User: What surface of the target does this antibody Fv cover? The target is an archaeal DUF7718 domain-containing protein, possibly just one domain of it.

Target: MGMKEIYVKDLDLGHKRRLIKKLYKVKKSKEYPIGLKFCIQYLYQRNDEWLEIVRIDNYLHQNKPGTHIHLFNKEQVKREELTFKEAEIRAEETAEKIIGFLEGEKNGKD

Starting Fv: VH: EVQLVQSGAEVKKPGSSVKVSCKASGGTLSLYDFSWVRQAPGQGLEWMGGYFQTLNILNYAQKFQGRVTITADESTSTAYMELSSLRSEDTAVYYCARIARVESELTGFVQFLLDYWGQGTLVTVSS VL: DIQMTQSPSSLSASVGDRVTITCRASQSIDTDLNWYQQKPGKAPKLLIYDASTLQSGVPSRFSGSGSGTDFTLTISSLQPEDFATYYCQQELTLPFTFGQGTKLEIK

Here is the predicted structure of the unmutated complex.
Amino acid sequence: MGMKEIYVKDLDLGHKRRLIKKLYKVKKSKEYPIGLKFCIQYLYQRNDEWLEIVRIDNYLHQNKPGTHIHLFNKEQVKREELTFKEAEIRAEETAEKIIGFLEGEKNGKD
Amino acid sequence: EVQLVQSGAEVKKPGSSVKVSCKASGGTLSLYDFSWVRQAPGQGLEWMGGYFQTLNILNYAQKFQGRVTITADESTSTAYMELSSLRSEDTAVYYCARIARVESELTGFVQFLLDYWGQGTLVTVSS
Amino acid sequence: DIQMTQSPSSLSASVGDRVTITCRASQSIDTDLNWYQQKPGKAPKLLIYDASTLQSGVPSRFSGSGSGTDFTLTISSLQPEDFATYYCQQELTLPFTFGQGTKLEIK
Repeated sequence: MGMKEIYVKDLDLGHKRRLIKKLYKVKKSKEYPIGLKFCIQYLYQRNDEWLEIVRIDNYLHQNKPGTHIHLFNKEQVKREELTFKEAEIRAEETAEKIIGFLEGEKNGKD
Repeated sequence: EVQLVQSGAEVKKPGSSVKVSCKASGGTLSLYDFSWVRQAPGQGLEWMGGYFQTLNILNYAQKFQGRVTITADESTSTAYMELSSLRSEDTAVYYCARIARVESELTGFVQFLLDYWGQGTLVTVSS
Repeated sequence: DIQMTQSPSSLSASVGDRVTITCRASQSIDTDLNWYQQKPGKAPKLLIYDASTLQSGVPSRFSGSGSGTDFTLTISSLQPEDFATYYCQQELTLPFTFGQGTKLEIK
């Protein structure tokens, strides 16, 4: 499965947040019609452990092409057609909502 | 026919900044993905950085990291390059170039190429 | 970063000669290599992309070959208008990088 790494960026966003962006060349196909494969991961550090809060990728998942959104502690994968640029924005927005819930849950136990 | 038209030549003092513009005109193509490439007198081409707007990827060559800022205005199809803390060795012609994507007939992979170039902007840094 | 090294730095040749210019990458770039021609006072012009594919409008006397780390640009019968500097450029990974150039002078 030939793929070539174009770009990988691992950004420390501060405040226990981290954004990883990956982009690869792949052969154009029905599964990858623009010849690009990507993954956006938004991570949050809780109890000294980096948790993957949101992952958005266009990887082939269960033989289904297209863009997939994977959320923290959810088994089901959401499908939404997003460009690499849109995926970054969506990952940040979605992750901040989830982090807010996680921090609210923590505070609510007290 | 697509043309990339750059702003005019500039003379700058050391320590100042310069901002060069590059506008796509003529034809139907928009300037979405582009690079800035410079060439000092008598020297070779030096890739400064590029902005893949369609991918929101901004990449600078290490030599210019911290001094160069590349931006774009999608509504006017205009790219910009700003170089700060100018020194005499920054005297060069600065080119903008469109990054095009094509499919390799041999391998099927996407290829990136600089298919249209601006006319160049001479920036002279002297006291 | 991938470094590109061209050879020779300059050469002189006569009209009608077969000319070769080489380019070496510091690591494999498959066929992800472009060639540009630049005449004095002009912007560079794309000649060849994907190692061997001629850009539209480029004369058939130009050809490119190679894959991996070693690449060659060939001009089969040199013409007076081919006096220029030639640059290779890898387009596999960011940042993009150019070779240092090969200046071709007509004897």

Model: It covers lysine-rich strands and loops, including Lys4, Lys25 and Lys28, and reaches across Leu36 to a helix bearing Phe84, Lys85 and Glu88. Numbering is sequential along each chain, and antibody residues are marked VH or VL. All structures and binding effects here are model predictions, and experiments might disagree.

User: What does VH N56A+F109Y do? VH Asn56 rests against Lys85 and hydrogen-bonds to Glu88, while VH Phe109 lies among Gly2, Lys4 and Lys25 through Lys27.

Model: The mutant ranks about level, so the starting design remains the current lead. Alanine loses the Glu88 bond, while tyrosine keeps the ring contacts and bonds to the Gly2 backbone. These changes may be minor, or may cancel.

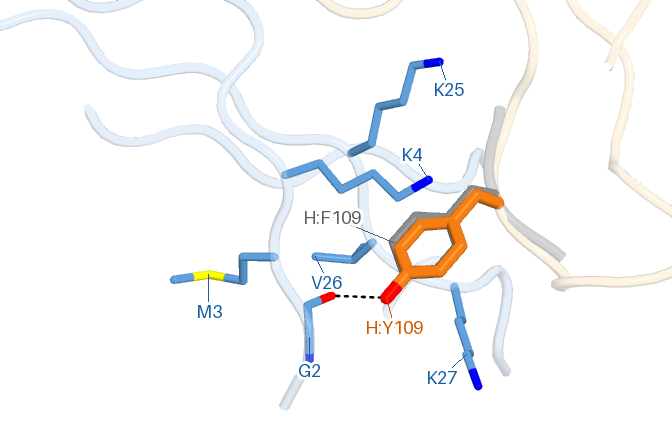
VH F109Y beside target Gly2, Lys4 and Lys25 through Lys27, with the old side chain gray, the new one orange and the target blue. Dashes in these pictures mark polar contacts in a single prediction; only those that persist from model to model count as bonds in the text.

User: How about VH R101S + VL L94V? VH Arg101 grazes Leu36, and VL Leu94 pairs backbones with Ile6.

Model: It ranks worse and is dropped. The complex cannot be modelled reliably, so the contacts offer no explanation.

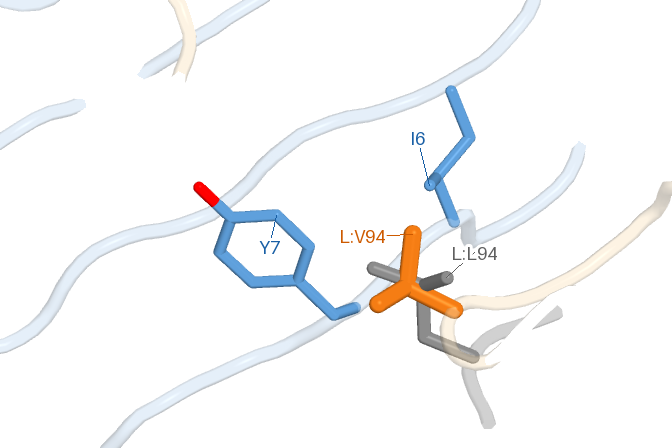
VL L94V near target Ile6 and Tyr7.

User: In VH L55F+N59D, the leucine sits against Leu36 and Phe84, and the asparagine just brushes Tyr7. What happens?

Model: The modelled interaction gets stronger, and both swaps enter the current lead. VH Phe55 adds Leu23 to its neighbours, and VH Asp59 settles against Tyr7. The larger ring probably fills this hydrophobic patch more fully, though the acid could also help on a lysine-rich surface.

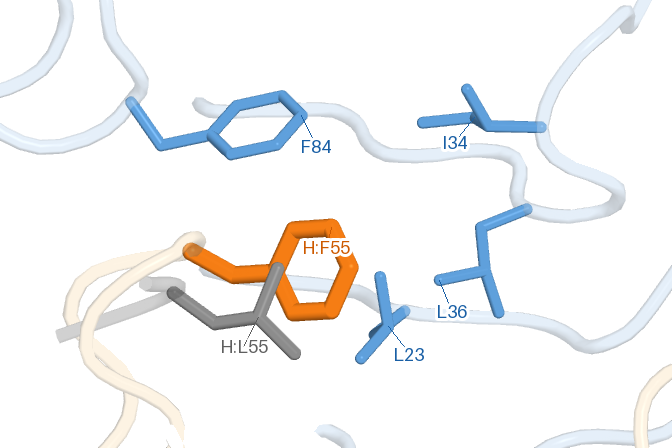
VH L55F with target Leu23, Ile34, Leu36 and Phe84.

User: And VH V110M + VL L92P? VH Val110 touches Lys25 and Leu36, its backbone bonding to Lys25. VL Leu92 leans on Lys4.

Model: This mutant is predicted to bind better, and both swaps are kept. VH Met110 retains the backbone bond but gives up the packing, while VL Pro92 meets Lys4, Ile6 and Lys25. New hydrogen bonds join VH Gln53 to Lys85 and VH Gln111 to Lys25, although VL Glu91 loses its backbone bond to Lys25. Proline may steady the loop, but its share is unknown.

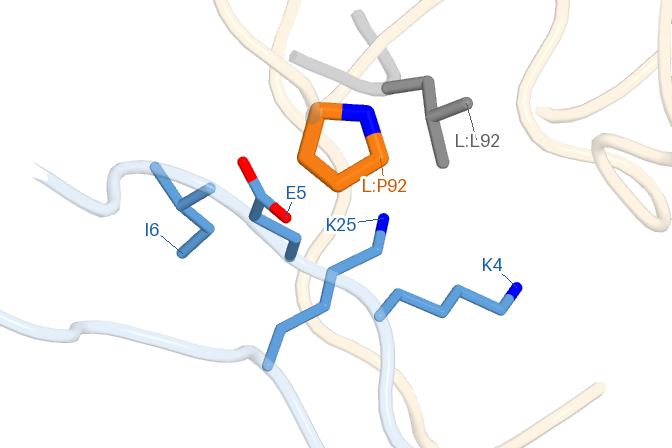
VL L92P beside target Lys4, Glu5, Ile6 and Lys25.

User: What about VH N56S + VL I29K? VH Asn56 now has a backbone hydrogen bond with Lys21 alongside its Lys85 and Glu88 contacts. VL Ile29 hardly reaches Lys4.

Model: The ranking is essentially unchanged, and the current lead stays. Serine keeps only Lys85, and VL Lys29 finds no lasting partner. As with alanine, the asparagine's hydrogen bonding appears dispensable.

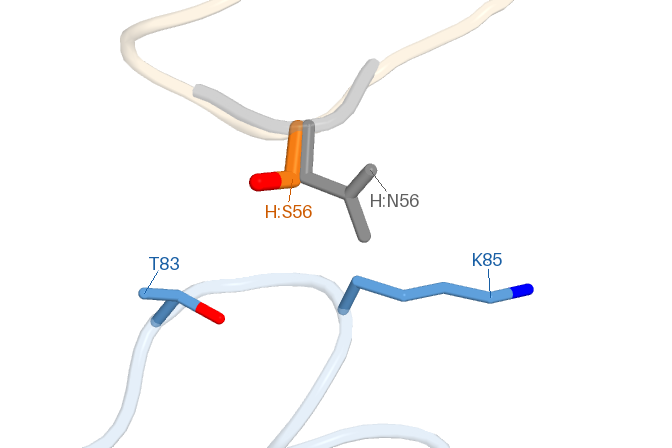
VH N56S near target Thr83 and Lys85, with the old binder overlaid on the new pose.

User: Suppose VH N56R alone replaces that asparagine, with its contacts to Lys21, Lys85 and Glu88?

Model: The swap is computed to be unfavorable and is not kept. Arginine touches Lys85 without pairing with Glu88, and the VH Gln53 bond to Lys85 disappears. The serine mutant loses the same bonds harmlessly, so bulk or positive charge beside Lys85 is the likelier problem.

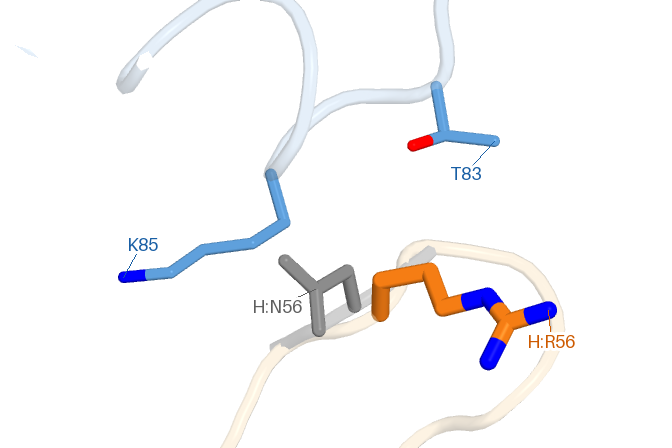
VH N56R near target Thr83 and Lys85, with the old binder overlaid on the new pose.

User: How does VH I57T+F109I fare? VH Ile57 contacts Tyr7 and Phe84, and VH Phe109 still lies between Gly2, Lys4 and the stretch from Lys25 to Lys27.

Model: It ranks far worse, with no dependable pose, and is discarded. Since tyrosine is tolerated at VH 109, losing the flat ring may matter, but so may making VH 57 smaller and more polar.

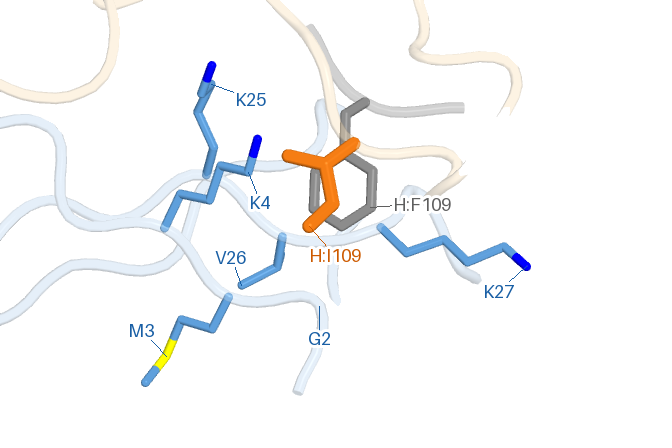
VH F109I among target Gly2, Lys4 and Lys25 through Lys27.

User: What comes of VH E103D + VL T93G? VH Glu103 forms a salt bridge with Lys28, and VL Thr93 hydrogen-bonds to the Glu5 backbone.

Model: The pair is computed to be favorable and joins the current lead. The shorter acid keeps the salt bridge, while glycine only skims Glu5 and Ile6. VH Met110 gains Leu36, but VL Pro92 leaves Lys4 and Ile6, and VH Gln111 releases Lys25. With so much lost, the contacts do not explain the gain.

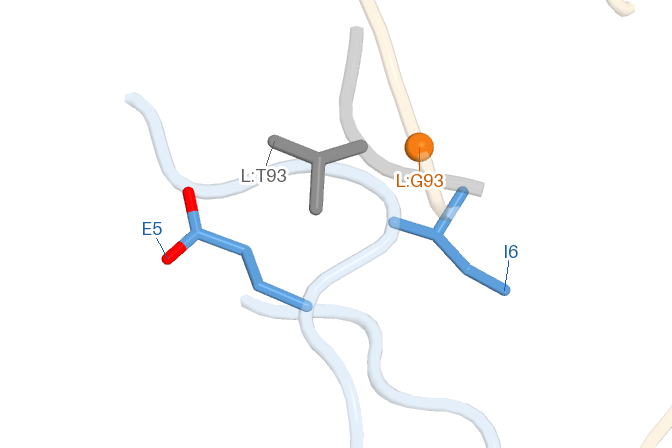
VL T93G beside target Glu5 and Ile6.

User: Does VH F52M matter? That phenylalanine has no consistent contact with the target.

Model: Predicted binding gets better, so the swap is carried forward. Methionine makes no consistent contact either, and VH Ile57 loses Phe84. The effect may be indirect, perhaps through the shape of CDR-H2.

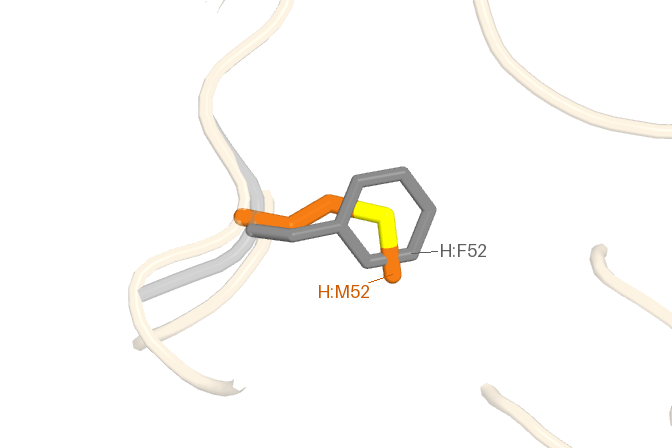
VH F52M, with no target residue near enough to draw.

User: Take VH F55I+M110G. VH Phe55 covers Leu23, Leu36 and Phe84, while VH Met110 touches Leu36 and bonds through its backbone to Lys25.

Model: The modelled interaction gets much weaker, and the current lead stands. Glycine preserves the backbone bond, but neither new residue reaches Leu36. Uncovering that hydrophobic side chain is a plausible cost, along with lost backbone hydrogen bonds involving Lys21 and Lys85, and the one from VL Pro92 to Lys25.

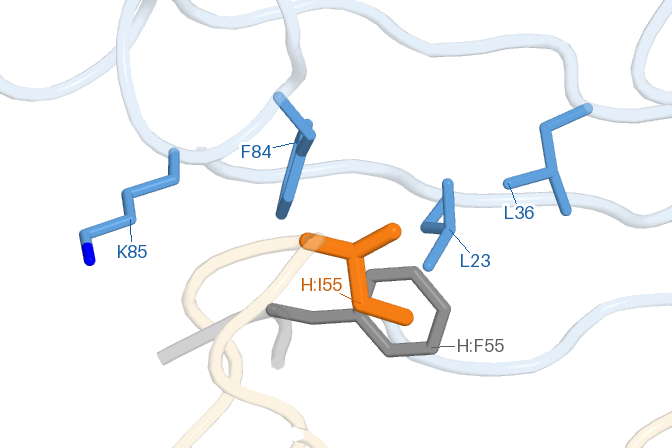
VH F55I with target Leu23, Leu36, Phe84 and Lys85.

User: And VH F55L + VL G93S? The ring spans that same patch, and the glycine lightly touches Glu5 and Ile6.

Model: This mutant is predicted to bind far worse and is set aside. Leucine reaches only Leu23. Serine is as marginal a contact as glycine, though neighbouring VL Pro92 loses its Lys25 bond. Poorer coverage of the patch is a likely cause, but serine may also disturb its loop.

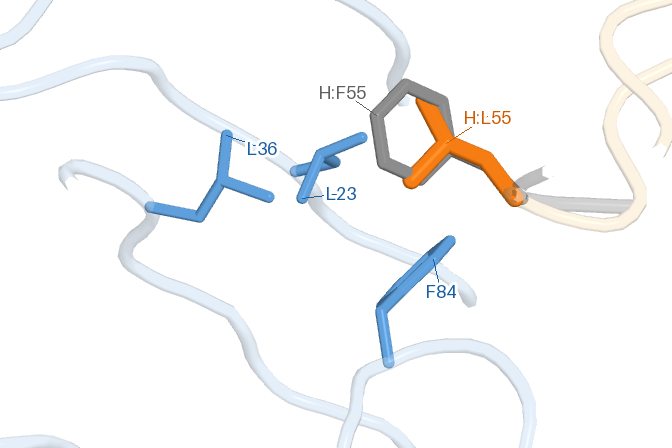
VH F55L with target Leu23, Leu36 and Phe84.

User: What of VH F55I + VL L92's current residue changing too, as P92R? VH Phe55 sits on Leu23, Leu36 and Phe84, and the proline's backbone bonds to Lys25.

Model: Together they are computed to be strongly unfavorable, so neither is kept. Isoleucine shifts to Ile34 and Leu36, and VH Asn56 loses its bonds to Lys21 and Glu88. Arginine bonds to the Glu5 backbone but brings positive charge close to Lys4. Repulsion and the missing ring could both contribute.

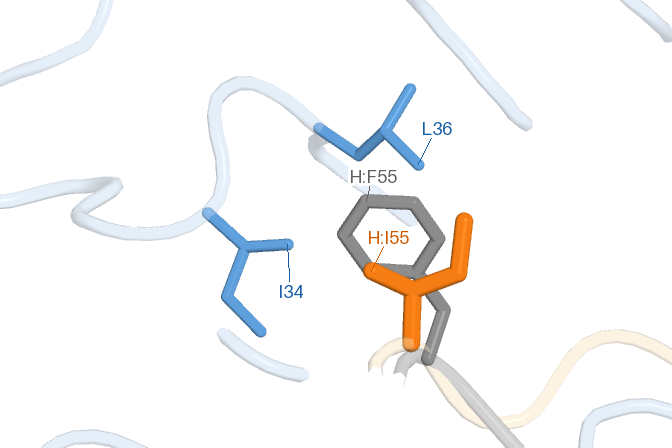
VH F55I near target Ile34 and Leu36, with the old binder overlaid on the new pose.

User: How about VH T54V+N56Q? VH Thr54 grazes Lys85, and VH Asn56 engages Lys21, Lys85 and Glu88.

Model: The mutant ranks much worse than the current lead, which stays. Valine meets Leu36, glutamine moves over to bond with Thr83, and VH Gln53 loses Lys85. As with arginine, a longer side chain at VH 56 may fit poorly, although valine's part cannot be separated.

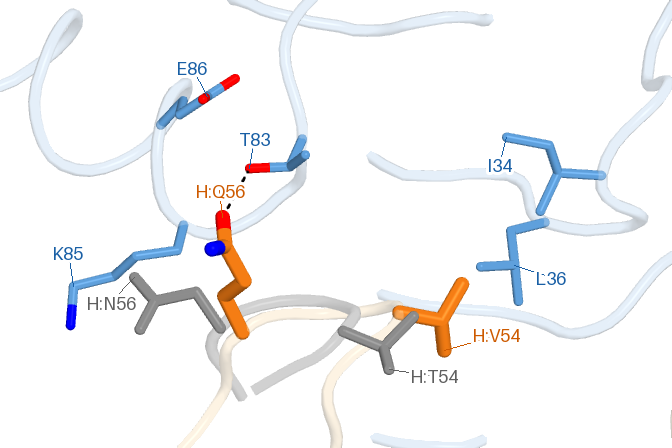
VH T54V+N56Q near target Leu36, Thr83 and Lys85, with the old binder overlaid on the new pose.

User: And VH M110P+F112E? VH Met110 contacts Leu36 and bonds to Lys25, while VH Phe112 rests on Ile6.

Model: Predicted binding is far worse, and both swaps are dropped. Proline keeps the backbone bond and touches Lys25 and Gly35 instead of Leu36. Glutamate trades Ile6 for a salt bridge with Lys25. That lysine already pairs with VL Asp32 and VL Glu91, so another acid probably cannot repay the lost hydrophobic contacts.

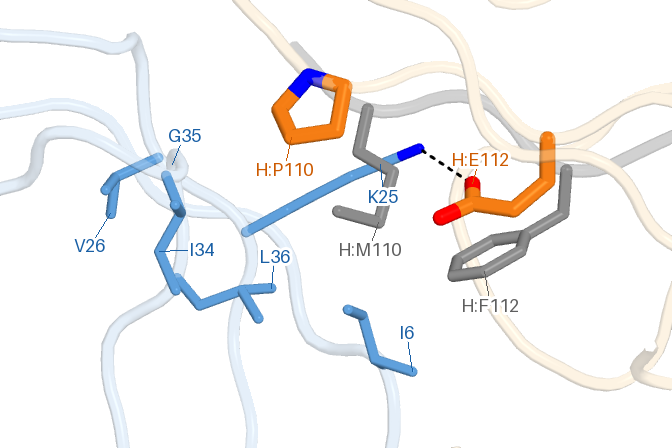
VH M110P+F112E with target Ile6, Lys25, Gly35 and Leu36.

User: Which design comes out best overall?

Model: The one carrying VH F52M+L55F+N59D+E103D+V110M and VL L92P+T93G. It ranks far better than the start, and its interface is predicted with confidence.

Final Fv: VH: EVQLVQSGAEVKKPGSSVKVSCKASGGTLSLYDFSWVRQAPGQGLEWMGGYMQTFNILDYAQKFQGRVTITADESTSTAYMELSSLRSEDTAVYYCARIARVDSELTGFMQFLLDYWGQGTLVTVSS VL: DIQMTQSPSSLSASVGDRVTITCRASQSIDTDLNWYQQKPGKAPKLLIYDASTLQSGVPSRFSGSGSGTDFTLTISSLQPEDFATYYCQQEPGLPFTFGQGTKLEIK

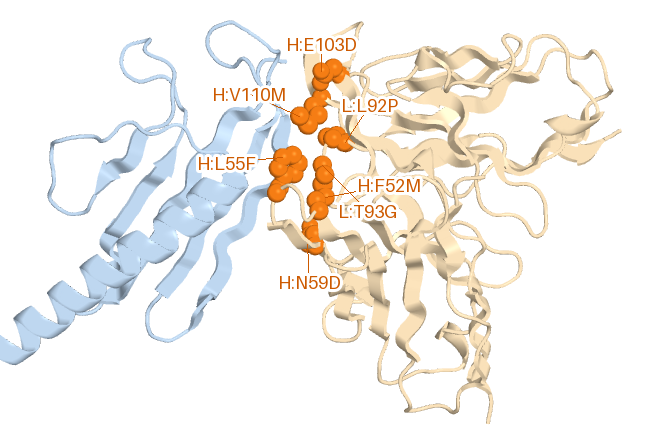
The final complex, with the target pale blue, the binder pale orange and side chains that differ from the start as orange spheres.

User: So what does this target want from a binder?

Model: The predictions favor hydrophobic cover with acids around it. That means phenylalanine at VH 55 over Leu23, Leu36 and Phe84, an aromatic ring at VH 109, and nonpolar side chains at VH 57, 110 and 112 against Tyr7, Leu36 and Ile6. VH Asp59 pairs with Lys9, VH Asp103 with Lys28, VL Asp30 and Asp32 with Lys4, and VL Asp32 and Glu91 with Lys25. Backbone bonds from VH 108 and 110 and VL 92 and 94 hold Lys28, Lys25 and Ile6, and methionine is favored at VH 52 despite making no steady contact.

They disfavor long side chains at VH 56, positive charge beside Lys4 or Lys85, and trading hydrophobic contact for another salt bridge. Only VH F52M and N56R are tested alone, so the other preferences are inferred from paired swaps and modelled contacts.